# Fitting a minibinder to a Christiangramia glycosyltransferase

The binder covered a largely helical surface near the C-terminal end of the target, a probable glycosyltransferase from Christiangramia. Leucines, isoleucines and phenylalanines made much of this surface greasy, while lysines, arginines and a strand lay along its margins.

Target sequence: MHSDDLYASSSVVEDVMKQFEVDDSLDGVYGDLIYTPKSDTSKVLRYWKSKDFDSSLLKQGWMPAHPTFILKKEVYEKYGNFDLAFKIAGDYDFMLRVLSDGINVKYIPQVLYKMRVGGESNKSLKNIIRKSREDLLALKNNGVGGVFTLLIKNFSKIGQFLRK

Starting binder, 79 residues: DEEEEEIEEFDEEELKELFKRGYENADVLLELAETEEEKKFAEKFLKILNEIIENFGNPKKREKLIKKAKKLNKEVIKA

The binder had three helices and an acidic N-terminal segment. Its first two helices met target residues including I129, F148, L151 and F155, and its third reached I152, F155 and L162. Each trial changed the best design so far and was compared with it. All structures and outcomes here are predictions, with no measured affinities behind them.

## Trial 1: I77→R

Binder I77, near the end of helix 3, rested against target Q60 and I152. The change to arginine ranked better and was carried forward.

R77 kept the I152 contact and formed a hydrogen bond to Q60. Arginine probably suited this mixed site because its hydrocarbon stem can cover a nonpolar neighbor while its tip reaches a polar one. Other contacts shifted too, with binder F19, A69 and A79 joining the interface.

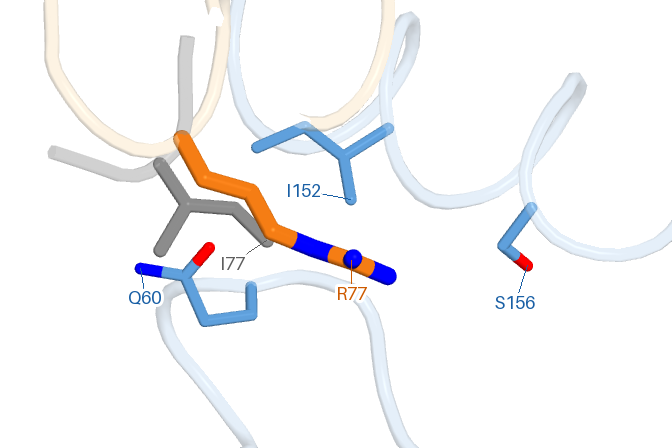
I77→R beside target Q60, I152 and S156, with the old side chain gray, the new one orange and target residues blue. Throughout, dashed lines are the polar contacts of just the one model drawn; the text follows the consensus of the predictions, so the two can differ.

## Trial 2: N25→M

In helix 1, binder N25 only grazed target I128 and N154. Methionine ranked far worse and was discarded.

The variant could not be placed reliably on the target, leaving no contacts to interpret. A long, flexible side chain may have fitted poorly in these surroundings, but the cause remained uncertain.

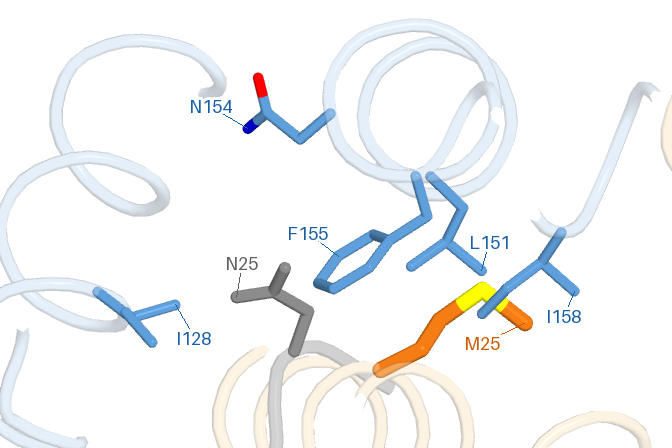
N25→M with target I128, L151, N154, F155 and I158.

## Trial 3: V28→L

Binder V28, a turn further along helix 1, lay against target I129. Lengthening it to leucine was predicted to be damaging, so valine stayed.

L28 reached R133 as well as I129, and binder N25 gained a hydrogen bond to S132, but binder L32 lost its contact with S132. The larger side chain may have disturbed the seating of the helix, even though it touched more of the target.

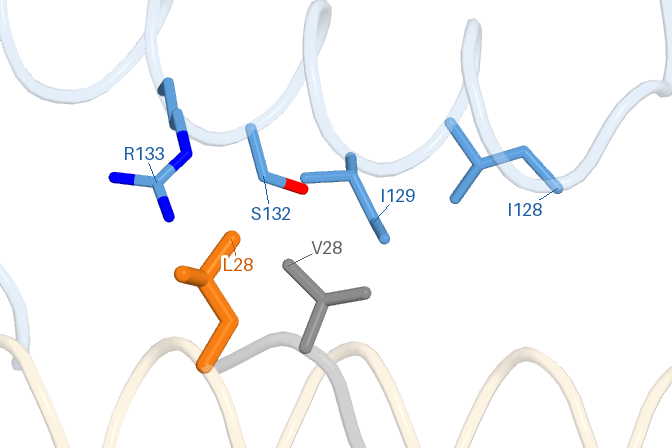
V28→L with target I128, I129, S132 and R133.

## Trial 4: E2→D/E6→L

Binder E2 had no lasting contact with the target, and E6, in the short N-terminal strand, brushed target Q160. Together the changes ranked better, and both were kept.

D2 formed a salt bridge with target K51, while L6 still only skimmed Q160. Either the new charge pair or a less polar strand could have helped; the trial did not separate them.

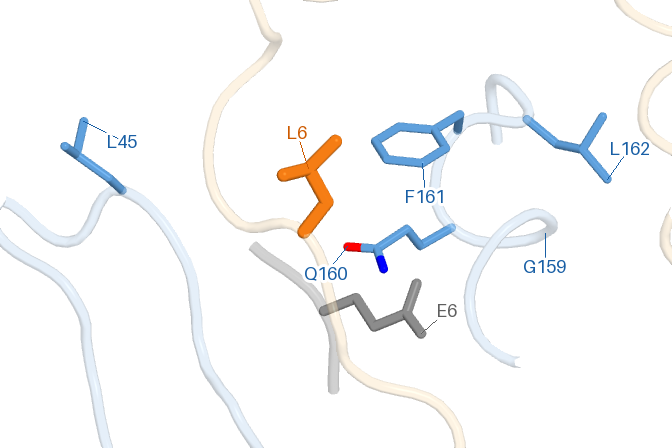
E6→L with target L45, G159, Q160, F161 and L162.

## Trial 5: E8→Q/E9→D/E38→D

Binder E8 lightly touched target V44 and L45, and E9 just reached R163. In helix 2, E38 leaned on target V147 and F148. The combination was predicted to be severely damaging and was dropped.

No dependable binding arrangement emerged. Aspartate keeps glutamate's charge but has less reach and favors helices less, which might have mattered at position 38. Neither loop change could be ruled out, however.

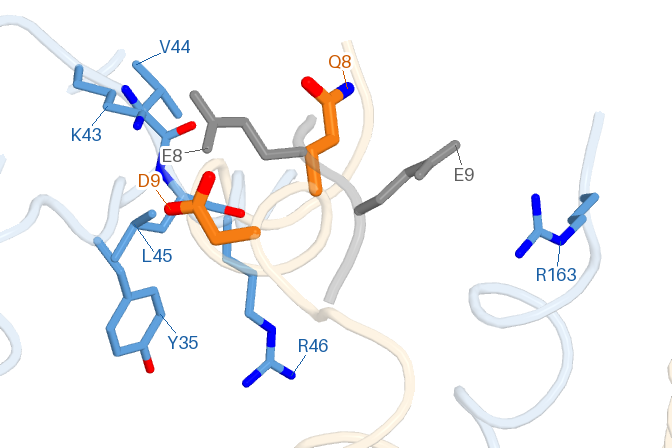
E8→Q/E9→D, superimposed on the earlier design's pose, with target Y35, K43, V44, L45, R46 and R163.

## Trial 6: E4→Q/L15→F/I66→T

Binder E4 made glancing contact with target W48, K49 and K157. L15 in helix 1 touched target F161, while I66 in helix 3 sat against I158, F161 and L162. This variant ranked worse and was set aside.

Q4 lay against W48 and made a backbone hydrogen bond with Q160, and F15 still met F161. T66 retained only L162. Placing a smaller, polar threonine in that hydrophobic cluster was a plausible cost, though it was not tested alone.

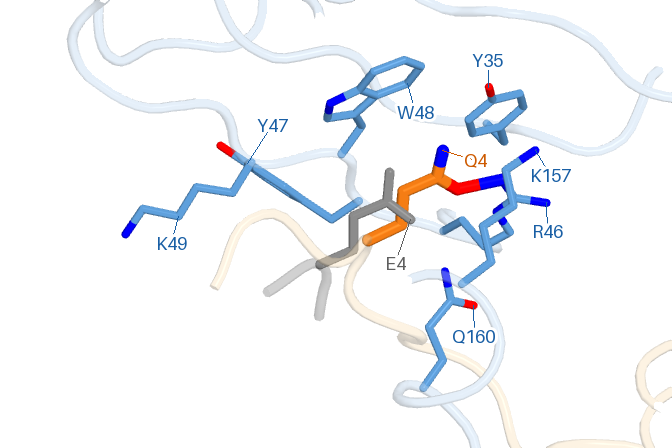
E4→Q with target Y35, R46, Y47, W48, K49, K157 and Q160.

## Trial 7: N25→I

Binder N25 was now in faint contact with target I128, S132 and N154. With isoleucine there, the design ranked far worse, and asparagine remained.

The prediction gave no trustworthy placement, so contacts could not explain the drop. Both nonpolar replacements had fared badly with the rest of the binder as it then stood.

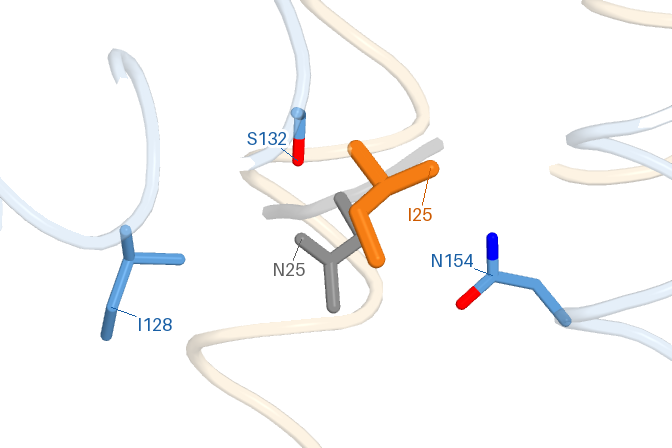
N25→I with target I128, S132 and N154.

## Trial 8: F10→L/E24→I/N73→V

Binder F10 rested on target F161, and E24 in helix 1 on I128. N73 in helix 3 loosely bordered target L151, I152, F155 and S156. The set was predicted to be advantageous and became the best design so far.

I24 covered L125 as well as I128, and V73 settled against F155 and S156, while L10 drew back from F161. Binder E3 also gained interactions with target K51 and W62. Matching nonpolar side chains to greasy surface at 24 and 73 was a likely benefit, but no single change could take the credit.

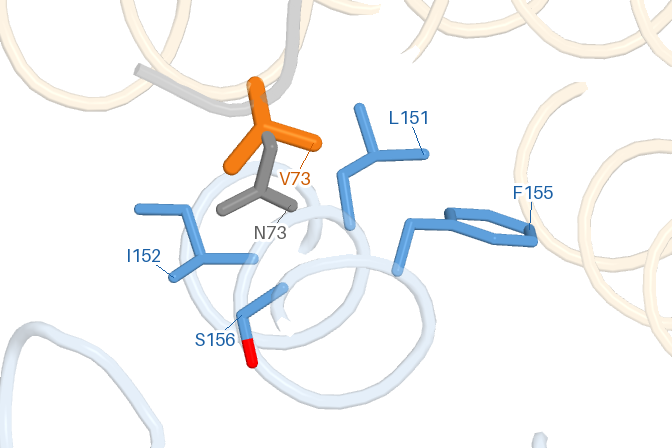
N73→V with target L151, I152, F155 and S156.

## Trial 9: N25→I

In the updated design, binder N25 formed a hydrogen bond to target S132. Isoleucine ranked better this time and was adopted.

I25 nestled against target I128, N154 and F155, although binder E3 lost its interactions with K51 and W62. The same change had been severely damaging in trial 7, so its value depended on the changes made in trial 8. Perhaps neighboring I24 helped seat helix 1 so that I25 could reach the hydrophobic surface, though L10 or V73 could also have been responsible.

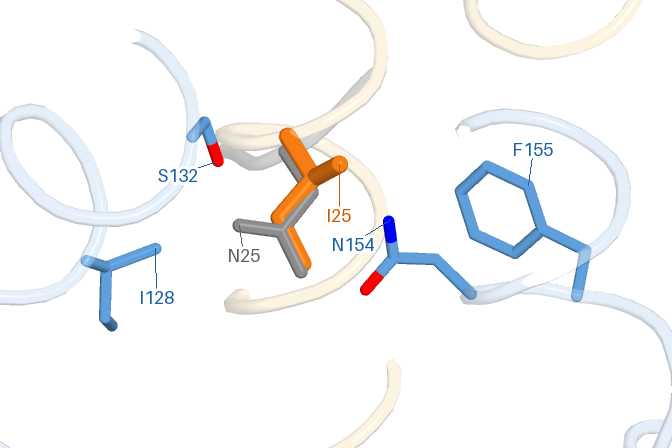
N25→I with target I128, S132, N154 and F155.

## Trial 10: E63→N

Binder E63 in helix 3 touched target L162 and formed a salt bridge with R163. Asparagine left the ranking about the same and was not retained.

N63 stayed against L162 and made a hydrogen bond to the backbone of R163. Meanwhile, binder E9 took up a salt bridge with R163, which may have compensated for the one lost.

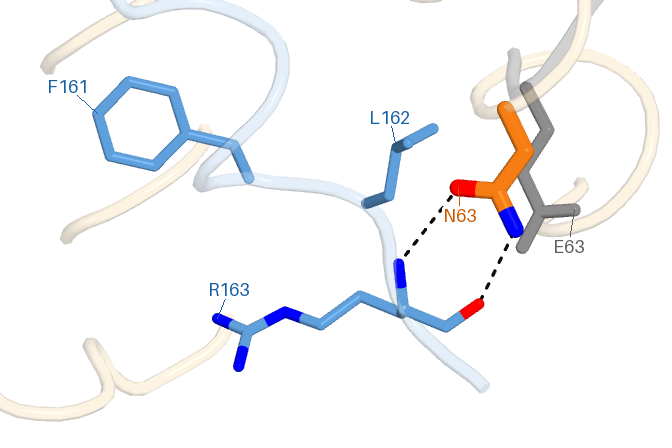
E63→N with target F161, L162 and R163.

## Trial 11: E3→G

The backbone of binder E3 was hydrogen-bonded to that of target K49. Removing the side chain was predicted to be tolerated, with no clear gain, so E3 stayed.

G3 made the same bond. Main-chain hydrogen bonds do not require a side chain, which probably explained why glycine sufficed.

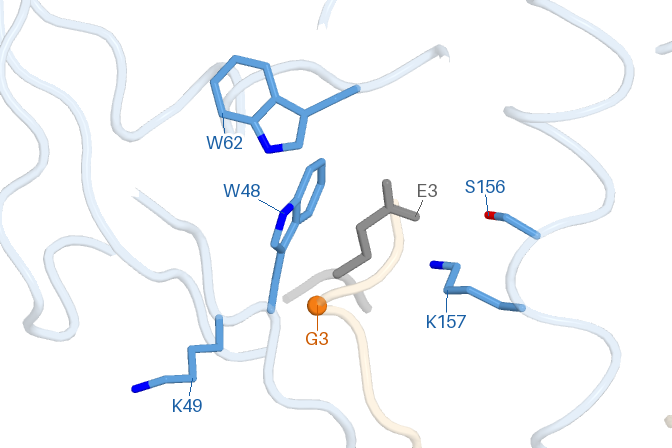
E3→G with target W48, K49, W62, S156 and K157.

## Trial 12: P59→E/K67→R

In helix 3, binder P59 had no consistent target partner, while K67 lay along target L162. The pair made little difference to the ranking and was not carried forward.

E59 formed a salt bridge with R163, and R67 preserved the L162 contact. Binder I7 lost touch with target L45, as did I25 with F155. Those losses may have offset the new salt bridge, or an exposed charge pair may simply have been worth little.

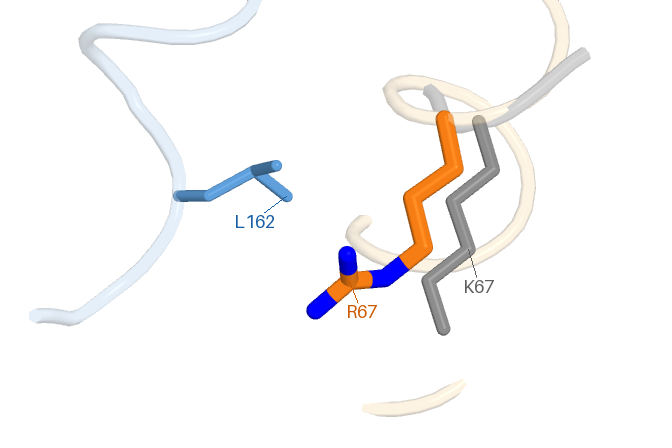
K67→R beside target L162.

## Trial 13: I7→V/L18→A/L49→Q

Binder I7 lay along target V44, L45 and R46, with a backbone hydrogen bond to L45. L18 touched target F161, and L49 in helix 2 touched F155. The changes were predicted to be tolerated, leaving the best design so far in place.

Each replacement kept its predecessor's partners, though binder I25 lost F155. These positions apparently had some latitude in size or, at 49, polarity.

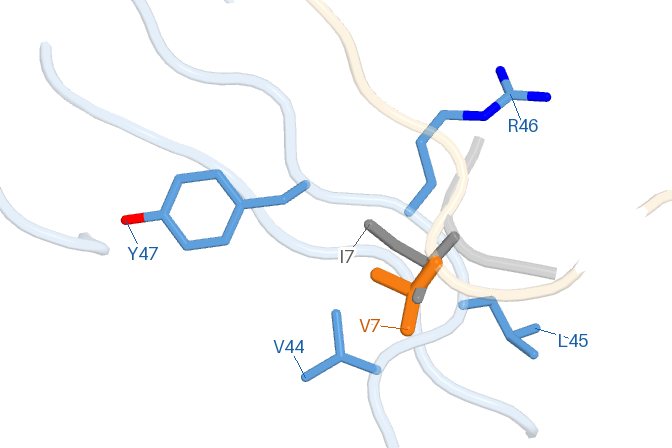
I7→V with target V44, L45, R46 and Y47.

## Trial 14: V28→T/V76→I

Binder V28 contacted target I129 and S132, and V76 in helix 3 contacted F148 and I152. The variant ranked about level and was not kept.

T28 held only S132, whereas I76 added L151 to its partners. Threonine is close to valine in shape, so its tolerance here, set beside leucine's cost in trial 3, suggested that size mattered at 28. A gain at 76 could also have masked a loss.

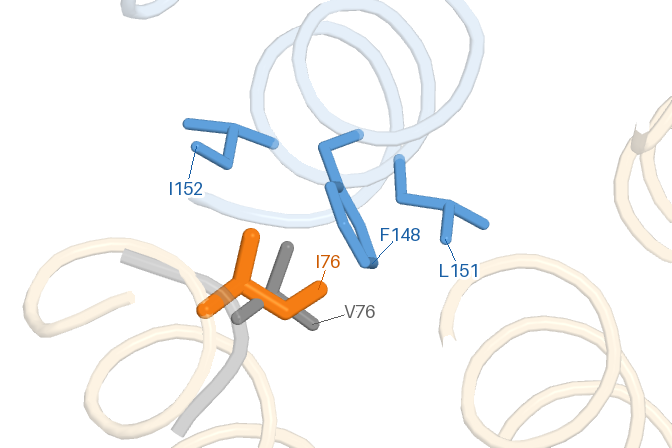
V76→I with target F148, L151 and I152.

## Trial 15: E5→R/F45→I/L49→Q

Binder E5 paired with target Y47 through their backbones. In helix 2, F45 covered target L151 and F155, and L49 also met F155. The result ranked far worse and was discarded.

R5 kept the backbone bond and Q49 still touched F155, but I45 no longer reached L151. Binder R77 also lost its hydrogen bond to Q60. Since L49→Q had been tolerated in trial 13, suspicion fell on the lost aromatic ring, the charge reversal or their combination with Q49.

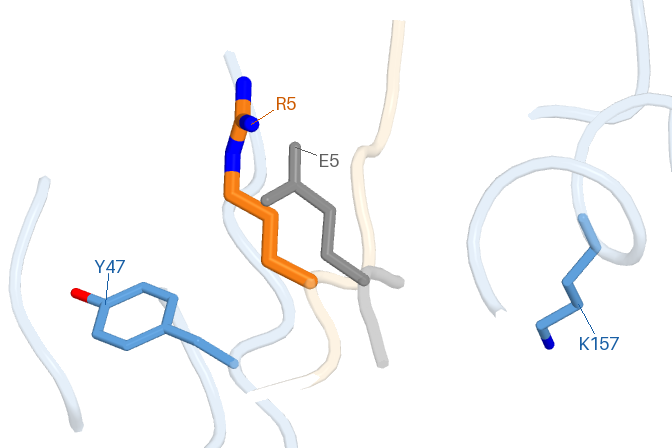
E5→R with target Y47 and K157.

## Trial 16: E4→V

Binder E4 now lay against target R46 and W48, forming a salt bridge with R46. Valine was predicted to be neutral, and glutamate was retained.

V4 only brushed Y47 and W48. The salt bridge thus seemed dispensable, or valine's preference for strands made up for it.

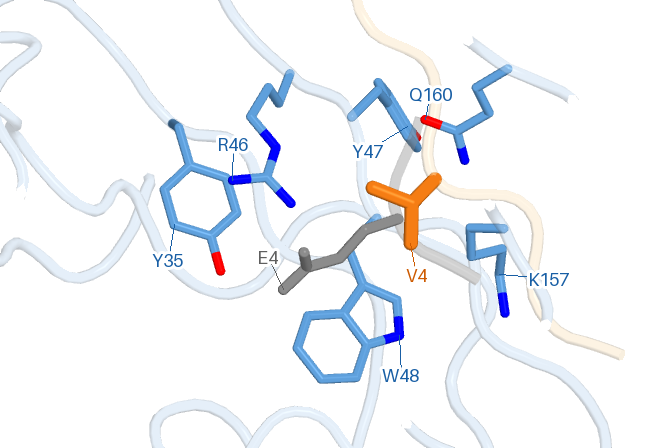
E4→V with target Y35, R46, Y47, W48, K157 and Q160.

## Trial 17: E5→R/L18→A

Binder E5 shared a backbone hydrogen bond with target Y47, and L18 rested on F161. The ranking hardly moved, so neither change was adopted.

R5 preserved the bond, while A18 made no lasting target contact. With both E5→R and L49→Q now tolerated in other combinations, F45→I became the likeliest cause of the drop in trial 15, although it was never isolated.

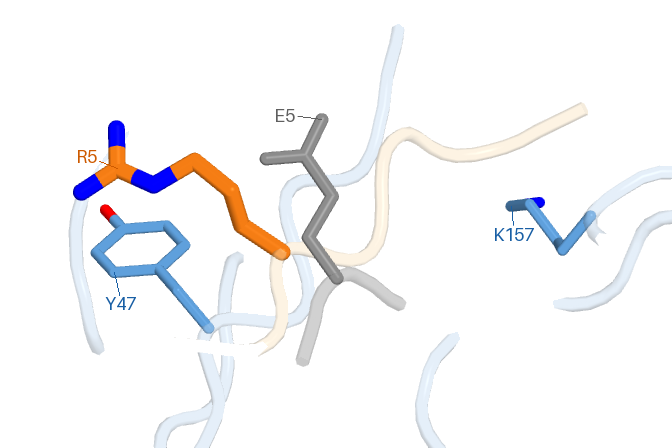
E5→R alongside target Y47 and K157.

## What the target wants from a binder

The overall best design came from trial 9 and carried E2→D/E6→L/F10→L/E24→I/N25→I/N73→V/I77→R. It ranked far better than the start, and its interface was predicted with confidence.

Final binder: DDEEELIEELDEEELKELFKRGYIIADVLLELAETEEEKKFAEKFLKILNEIIENFGNPKKREKLIKKAKKLVKEVRKA

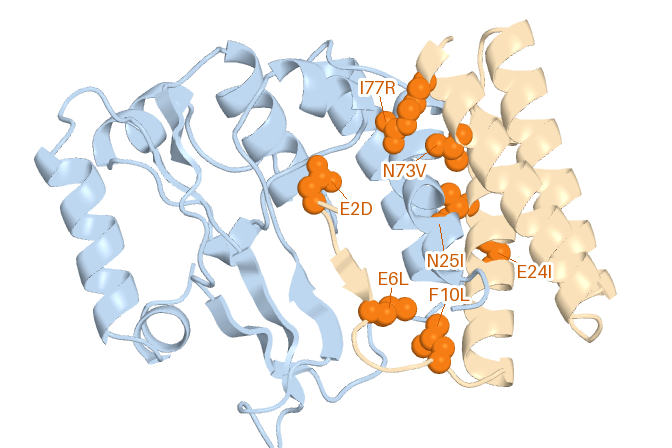
The whole final complex, with the target pale blue, the binder pale orange and side chains that differ from the start shown as orange spheres.

The predictions favored nonpolar coverage of the target's helices. Binder I24 and I25 covered the stretch from target L125 and I128 to F155, with a compact residue at 28 beside I129 and S132. Binder L29, F41, F45, V73 and V76 covered the patch formed by target F148, L151, I152 and F155, while L15, F19 and I66 gathered around F161. An aromatic ring at 45 and a sizeable hydrophobic side chain at 66 appeared worth keeping, on evidence from combined changes.

At the margins, the models favored arginine at binder position 77, spanning target Q60 and I152. Binder residues 3, 5 and 7 bonded to the backbone of target K49, Y47 and L45 and accepted other side chains. Individual salt bridges from binder positions 4, 59 and 63 seemed to add little.

The predictions argued against leucine at 28 and the combination E8→Q/E9→D/E38→D. They also disfavored methionine or isoleucine at 25 in the earlier designs: isoleucine was favored there only once L10, I24 and V73 were in place.